An exposed β-strand is an awkward thing to bind selectively. Its backbone offers much the same hydrogen bonds all along its length, so a partner must also suit the mixture of charged and greasy side chains around it. That is the problem posed by this site on dihydroneopterin aldolase from Gallionellaceae, approached here with a 91-residue minibinder. Every structure and outcome below is a computational prediction, with nothing measured in the lab.

Target sequence: MPHVQRHEGIKLFAIIGVYEWEREAVRPLVFDVQLASERPLDLDRVEVAGRLSDWLIPCRYRLLEAQAEYLAQCMFRHWACSRVVLGIEKPGALGELARVGIRIARTR

Starting binder: GSLWFMIIPNLSAPIFAANLQFLLNPIRNMPEDQLRRLVVSFDGLEGATDEEIVEKFLEAQKPKSPEEAERLRKEFIEFLQGIREILEAVQ

Each round makes replacements in the running best binder, and they carry forward only where noted.

## Round 1: Ile27 to Phe

Ile27, in the binder's first helix, has no lasting contact with the target. For Ile27 to Phe, the model expects binding to hold. The ring finds no steady partner either, and although the pose shifts, the starting design remains the running best.

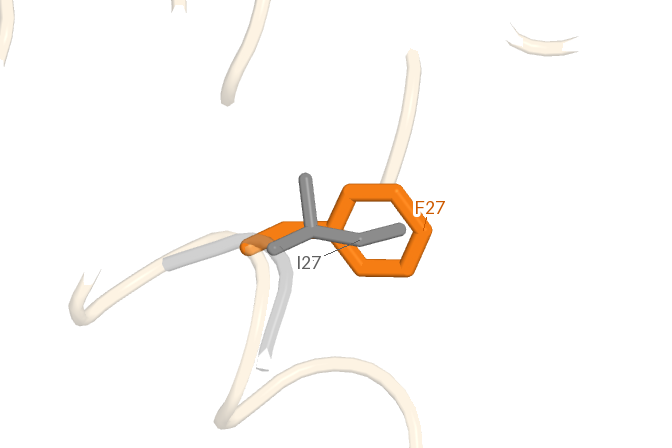
Ile27 to Phe, with the old side chain in gray overlaid on the new in orange; target residues, otherwise blue, are too distant to appear. Throughout, dashed lines are the polar contacts of just the one model drawn; the discussion ignores those that don't recur across predictions.

## Round 2: Met6 to Trp

Met6, on the binder's first strand, rests against target Leu94 and Ala98. If Met6 to Trp is engineered in, the target is predicted to find this binder a far tighter partner.

Trp6 lies against target Glu89 and Arg99 through Ile102, pairs backbones with Gly101 and hydrogen bonds to the Ile102 backbone. Much of that site previously held binder Phe5, so the strand has apparently moved along by one residue. The broad indole probably anchors this new alignment, or register. Trp6 carries forward.

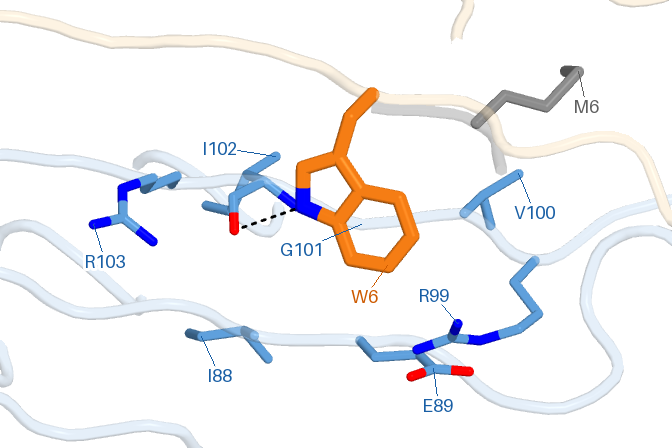
Met6 to Trp beside target Glu89 and Arg99 through Arg103.

## Round 3: Trp6 to Ile, Leu23 to Ile

Trp6 occupies the site around target Gly101, while Leu23 in the first helix touches target Ala98. It would seem that swapping both for isoleucine leaves predicted affinity far lower.

Ile6 reaches only target Leu94 and Val100, Ile23 meets Leu97, and the pose moves. Losing the indole is the likely cause, though the two replacements are not separated.

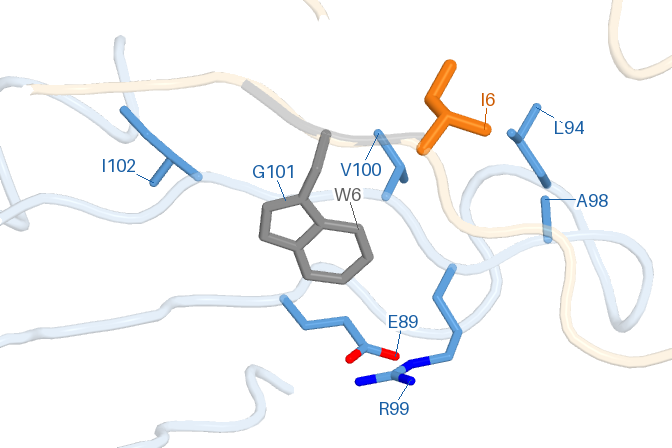
Trp6 to Ile among target Glu89, Leu94, Val100 and Gly101.

## Round 4: Asn10 to His

Asn10, in a binder loop, hydrogen bonds to the backbones of target Glu96 and Leu97. The model says Asn10 to His greatly weakens the interface. No reliable pose emerges, so new contacts cannot be assigned. Perhaps the small amide fits this target loop in a way a ring cannot.

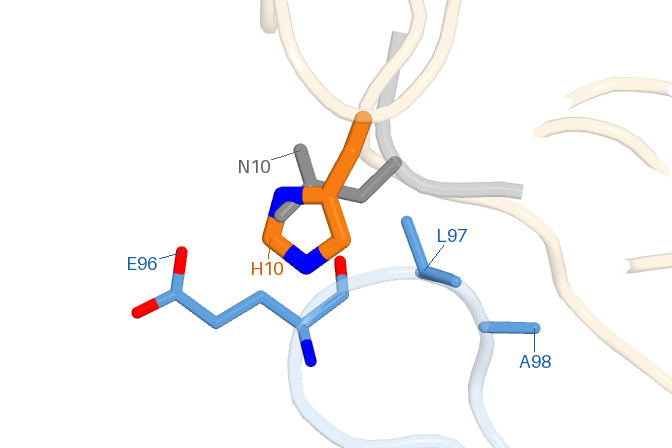
Asn10 to His near target Glu96, Leu97 and Ala98.

## Round 5: Trp4 to Glu

Strand residue Trp4 pairs its backbone with target Arg103. For Trp4 to Glu, the model expects binding to rise. Glu4 keeps that pairing and adds a salt bridge to the same arginine, so charge complementarity plausibly explains the gain. Glu4 joins the running best.

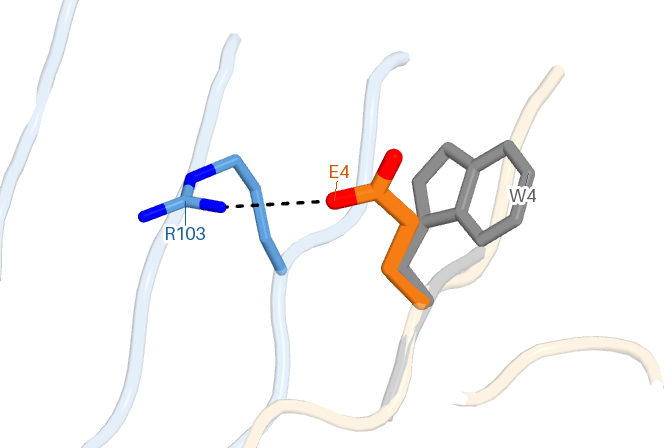
Trp4 to Glu next to target Arg103.

## Round 6: Gly1 to Glu, Ile15 to Gly

The N-terminal Gly1 only grazes target Ala105 and Arg106, and loop residue Ile15 leans on target Leu97. With both replacements built in, the target is expected to find the binder a tighter partner.

Glu1 lies along target Arg106, forms a salt bridge with it and hydrogen bonds to the Thr107 backbone. Gly15 hardly reaches Leu97. The new charge pair looks the likelier contributor, but neither change is tested alone. Both carry forward.

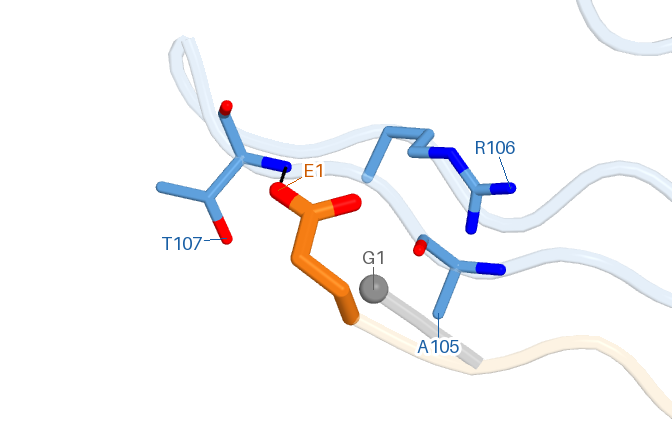
Gly1 to Glu with target Ala105, Arg106 and Thr107.

## Round 7: Ser2 to Val, Leu3 to Tyr

On the strand, Ser2 makes backbone hydrogen bonds to target Ala105 and Arg106, and Leu3 sits against target Glu65 and Ile104. This pair of replacements would seem to leave modelled affinity far lower.

Both positions keep their partners, with Val2 adding packing against target Ala105 and Tyr3 against Ile102, while binder Glu1 loses its bond to target Thr107. These contacts do not explain so large a drop.

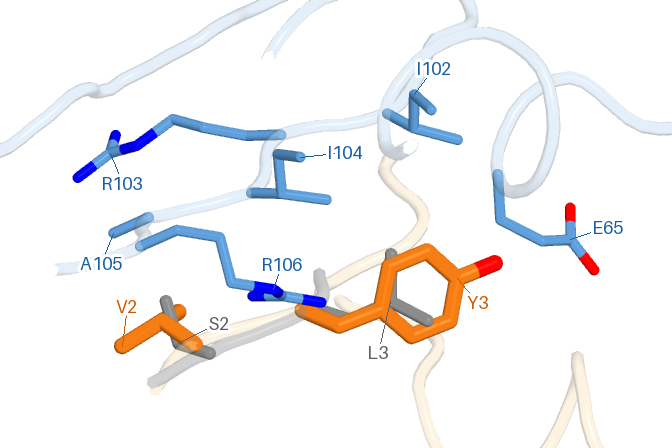
Ser2 to Val and Leu3 to Tyr beside target Glu65 and Ile102 through Arg106.

## Round 8: Phe5 to Tyr, Ile8 to Val

Further along the strand, Phe5 contacts target Glu65 and Ile102, and Ile8 pairs backbones with target Arg99. The model says these replacements leave the interface about as strong as before.

Tyr5 adds a hydrogen bond to target Glu65, while target Arg99 gains packing from Val8 and a salt bridge from binder Asp43. The polar additions may only repay the cost of displacing water.

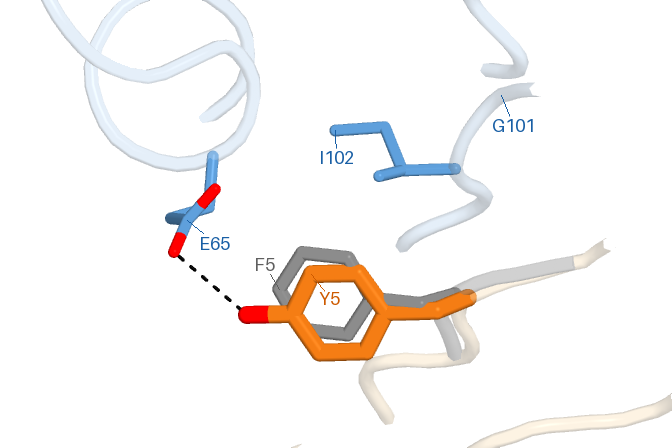
Phe5 to Tyr with target Glu65, Gly101 and Ile102.

## Round 9: Ala13 to Tyr

Loop residue Ala13 touches target Glu96. For Ala13 to Tyr, the model expects binding to stay level. The ring extends to target Leu97 as well, but extra coverage of this loop apparently adds little.

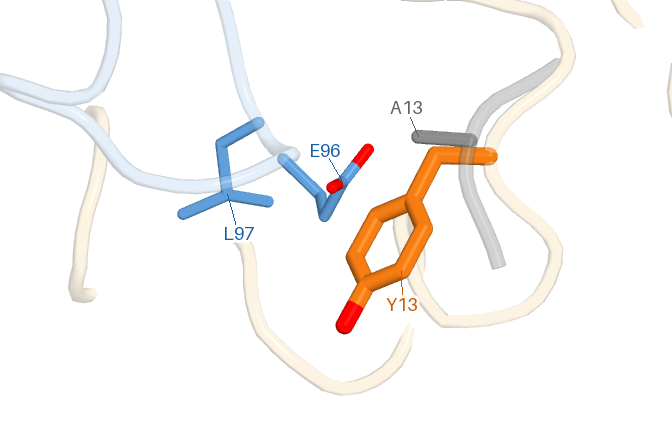
Ala13 to Tyr beside target Glu96 and Leu97.

## Round 10: Ile7 to Ala

Strand residue Ile7 rests on target Val100. If Ile7 to Ala is introduced, the target is predicted to find an essentially unchanged partner. Ala7 merely brushes target Arg99 and Val100, and binder Pro26 leaves target Leu94, suggesting that neither packing contact is essential.

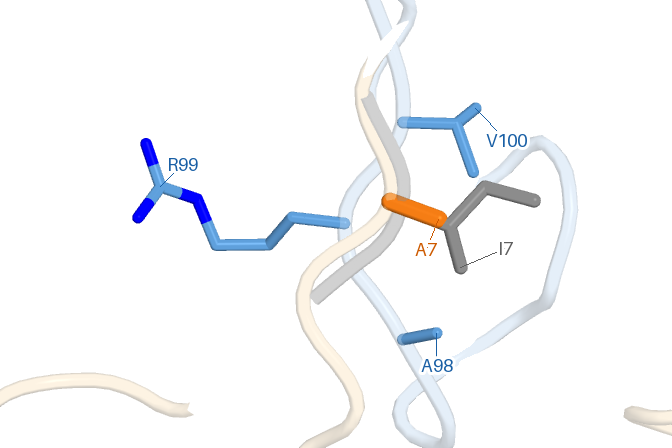
Ile7 to Ala near target Ala98, Arg99 and Val100.

## Round 11: Ile8 to Lys

Ile8 holds target Arg99 through its backbone. It would seem that Ile8 to Lys leaves computed affinity where it was. The backbone bond survives, and although Lys8 brings a like charge near that arginine, a new salt bridge from binder Asp43 may compensate.

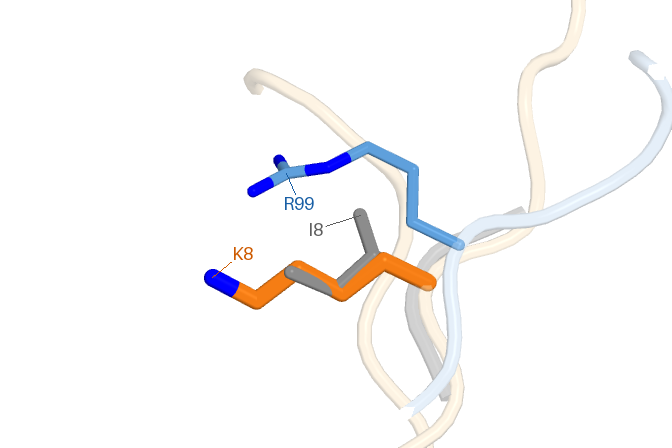
Ile8 to Lys next to target Arg99.

## Round 12: Leu3 to Ile, Gln34 to His

Leu3 contacts target Glu65 and Ile104, while Gln34 in the second helix only skims that glutamate. The model says the two replacements leave the interface intact. Ile3 adds contact with target Ile102 and His34 hydrogen bonds to Glu65, presumably changes too modest to matter.

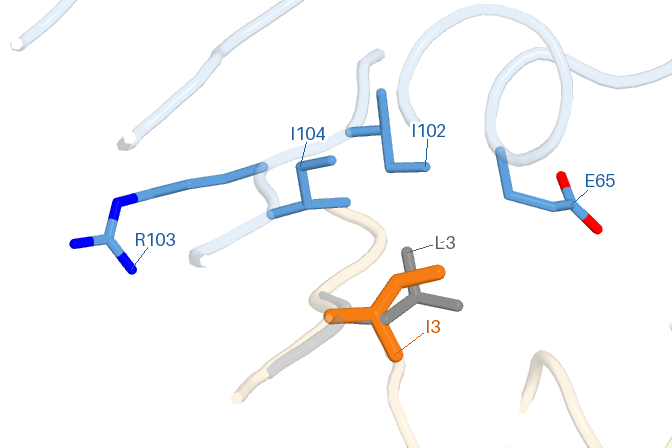
Leu3 to Ile among target Glu65, Ile102, Arg103 and Ile104.

## Round 13: Phe22 to Tyr

Phe22, in the first helix, has no persistent target contact. For Phe22 to Tyr, the model expects binding to hold. Tyr22 just reaches target Leu97. Binder Glu1 loses its hydrogen bond to target Thr107, so that bond appears dispensable.

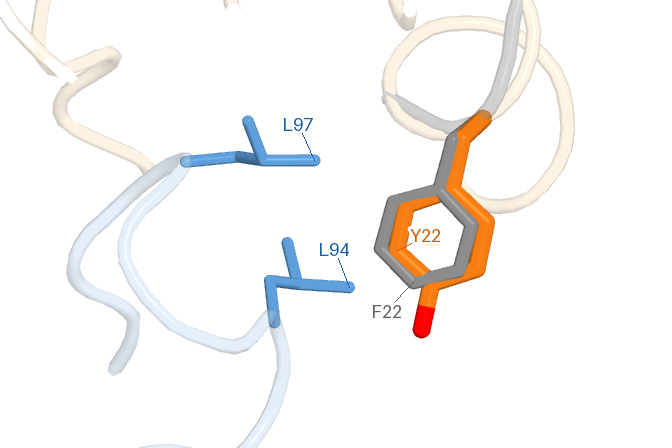
Phe22 to Tyr near target Leu94 and Leu97.

## Round 14: Phe5 to Ala

The Phe5 ring lies against target Glu65 and Ile102. With Phe5 to Ala in place, the target is expected to find the binder a looser partner.

Ala5 scarcely reaches target Gly101 and Ile102, and the bond from binder Glu1 to target Thr107 goes again. Since tyrosine is tolerated here, lost ring packing is the likely reason.

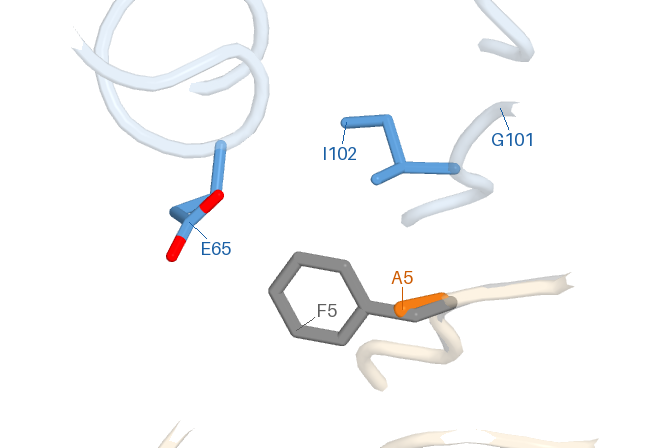
Phe5 to Ala with target Glu65, Gly101 and Ile102.

## Round 15: Ser2 to Glu, Leu23 to Phe

Ser2 bonds through its backbone to target Ala105 and Arg106, and Leu23 now only grazes target Leu94, Leu97 and Ala98. Together, these replacements appear to leave predicted affinity lower.

Glu2 keeps the backbone bonds and presses on target Ala105, Phe23 settles against Leu97 and Ala98, and binder Glu1 lets go of target Thr107. The contacts offer no clear explanation.

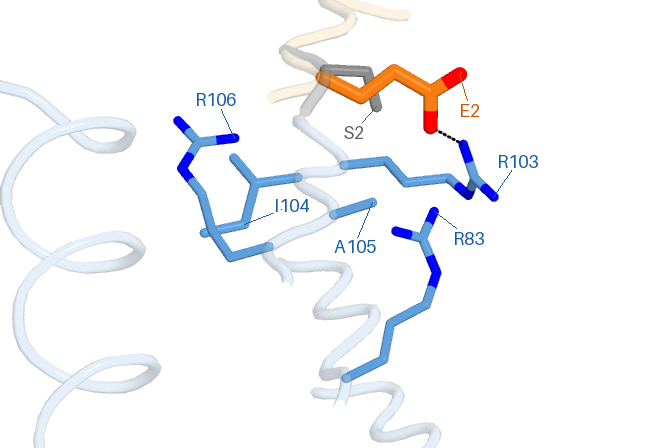
Ser2 to Glu beside target Arg83 and Arg103 through Arg106.

## Round 16: Ile7 to Ser

In the running best, Ile7 still sits on target Val100. The model says Ile7 to Ser sharply weakens the interface.

Ser7 now pairs backbones with target Arg99, and binder Glu1 displaces Ser2 opposite target Ala105, which suggests a slipped register. Alanine is tolerated, so lost bulk alone is an unlikely cause. A polar side chain here may favor the other alignment.

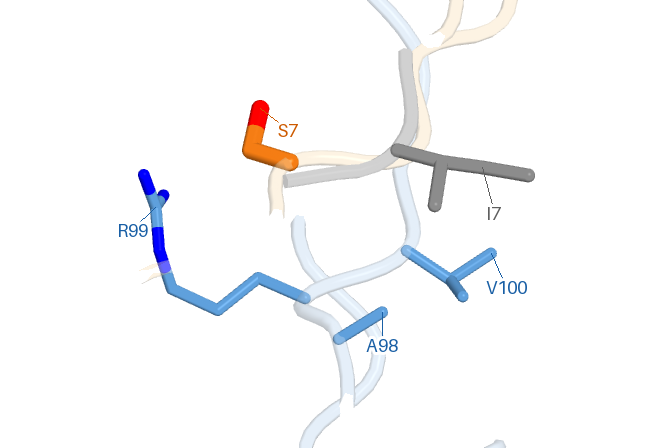
Ile7 to Ser near target Ala98, Arg99 and Val100.

## Round 17: Glu1 to Met, Leu23 to Tyr

Glu1 engages target Arg106 and Thr107, while Leu23 lightly touches the target loop around Leu97. For these two replacements, the model expects binding to fall steeply.

Met1 still lies on target Arg106 but makes neither polar interaction. Tyr23 contacts target Leu97 and hydrogen bonds to its backbone, and binder Ala13 leaves target Glu96. The missing salt bridge is a plausible cause, though Tyr23 may contribute.

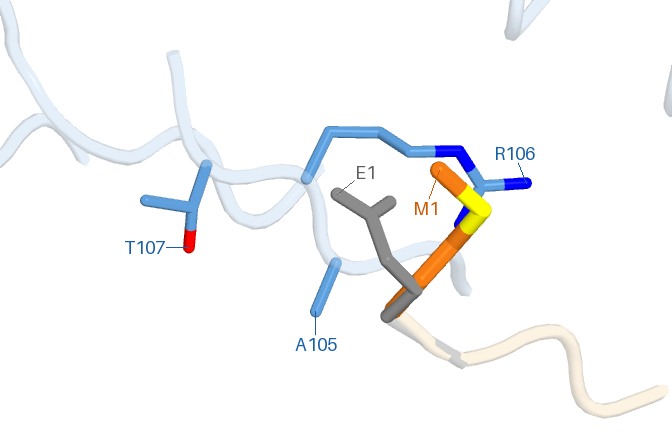
Glu1 to Met with target Ala105, Arg106 and Thr107.

## What this target wants

The best design overall combines Gly1 to Glu, Trp4 to Glu, Met6 to Trp and Ile15 to Gly. It is predicted to bind far better than the start, with a confidently modelled interface.

Final binder: ESLEFWIIPNLSAPGFAANLQFLLNPIRNMPEDQLRRLVVSFDGLEGATDEEIVEKFLEAQKPKSPEEAERLRKEFIEFLQGIREILEAVQ

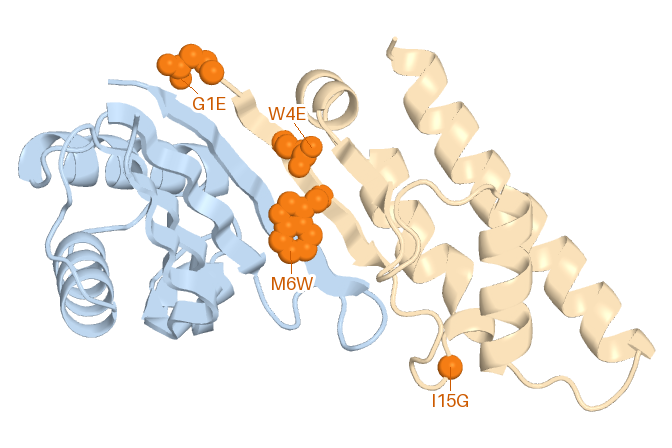
The final complex, with the target pale blue, the binder pale orange and side chains that differ from the start as orange spheres.

The predictions favor a binder strand paired in one particular register with target Arg99, Gly101, Arg103 and Ala105. On the binder, they favor tryptophan at position 6 as the apparent anchor, an aromatic ring at 5, and asparagine at 10 against the target loop. Glutamate at 4 suits target Arg103, and glutamate at 1 probably suits target Arg106, though that evidence comes only from paired replacements.

Binder position 7 accepts a smaller nonpolar residue, and position 8, which works mainly through its backbone, is permissive. Positions 13, 22 and 27 gain nothing from the larger side chains tried.

The predictions argue against serine at 7, histidine at 10 and removing the ring at 5. Every pair that alters Ser2 or Leu23 also fares worse, although neither position is tested alone. Across these variants, keeping the register and matching the target's arginines seem to matter more than adding contacts.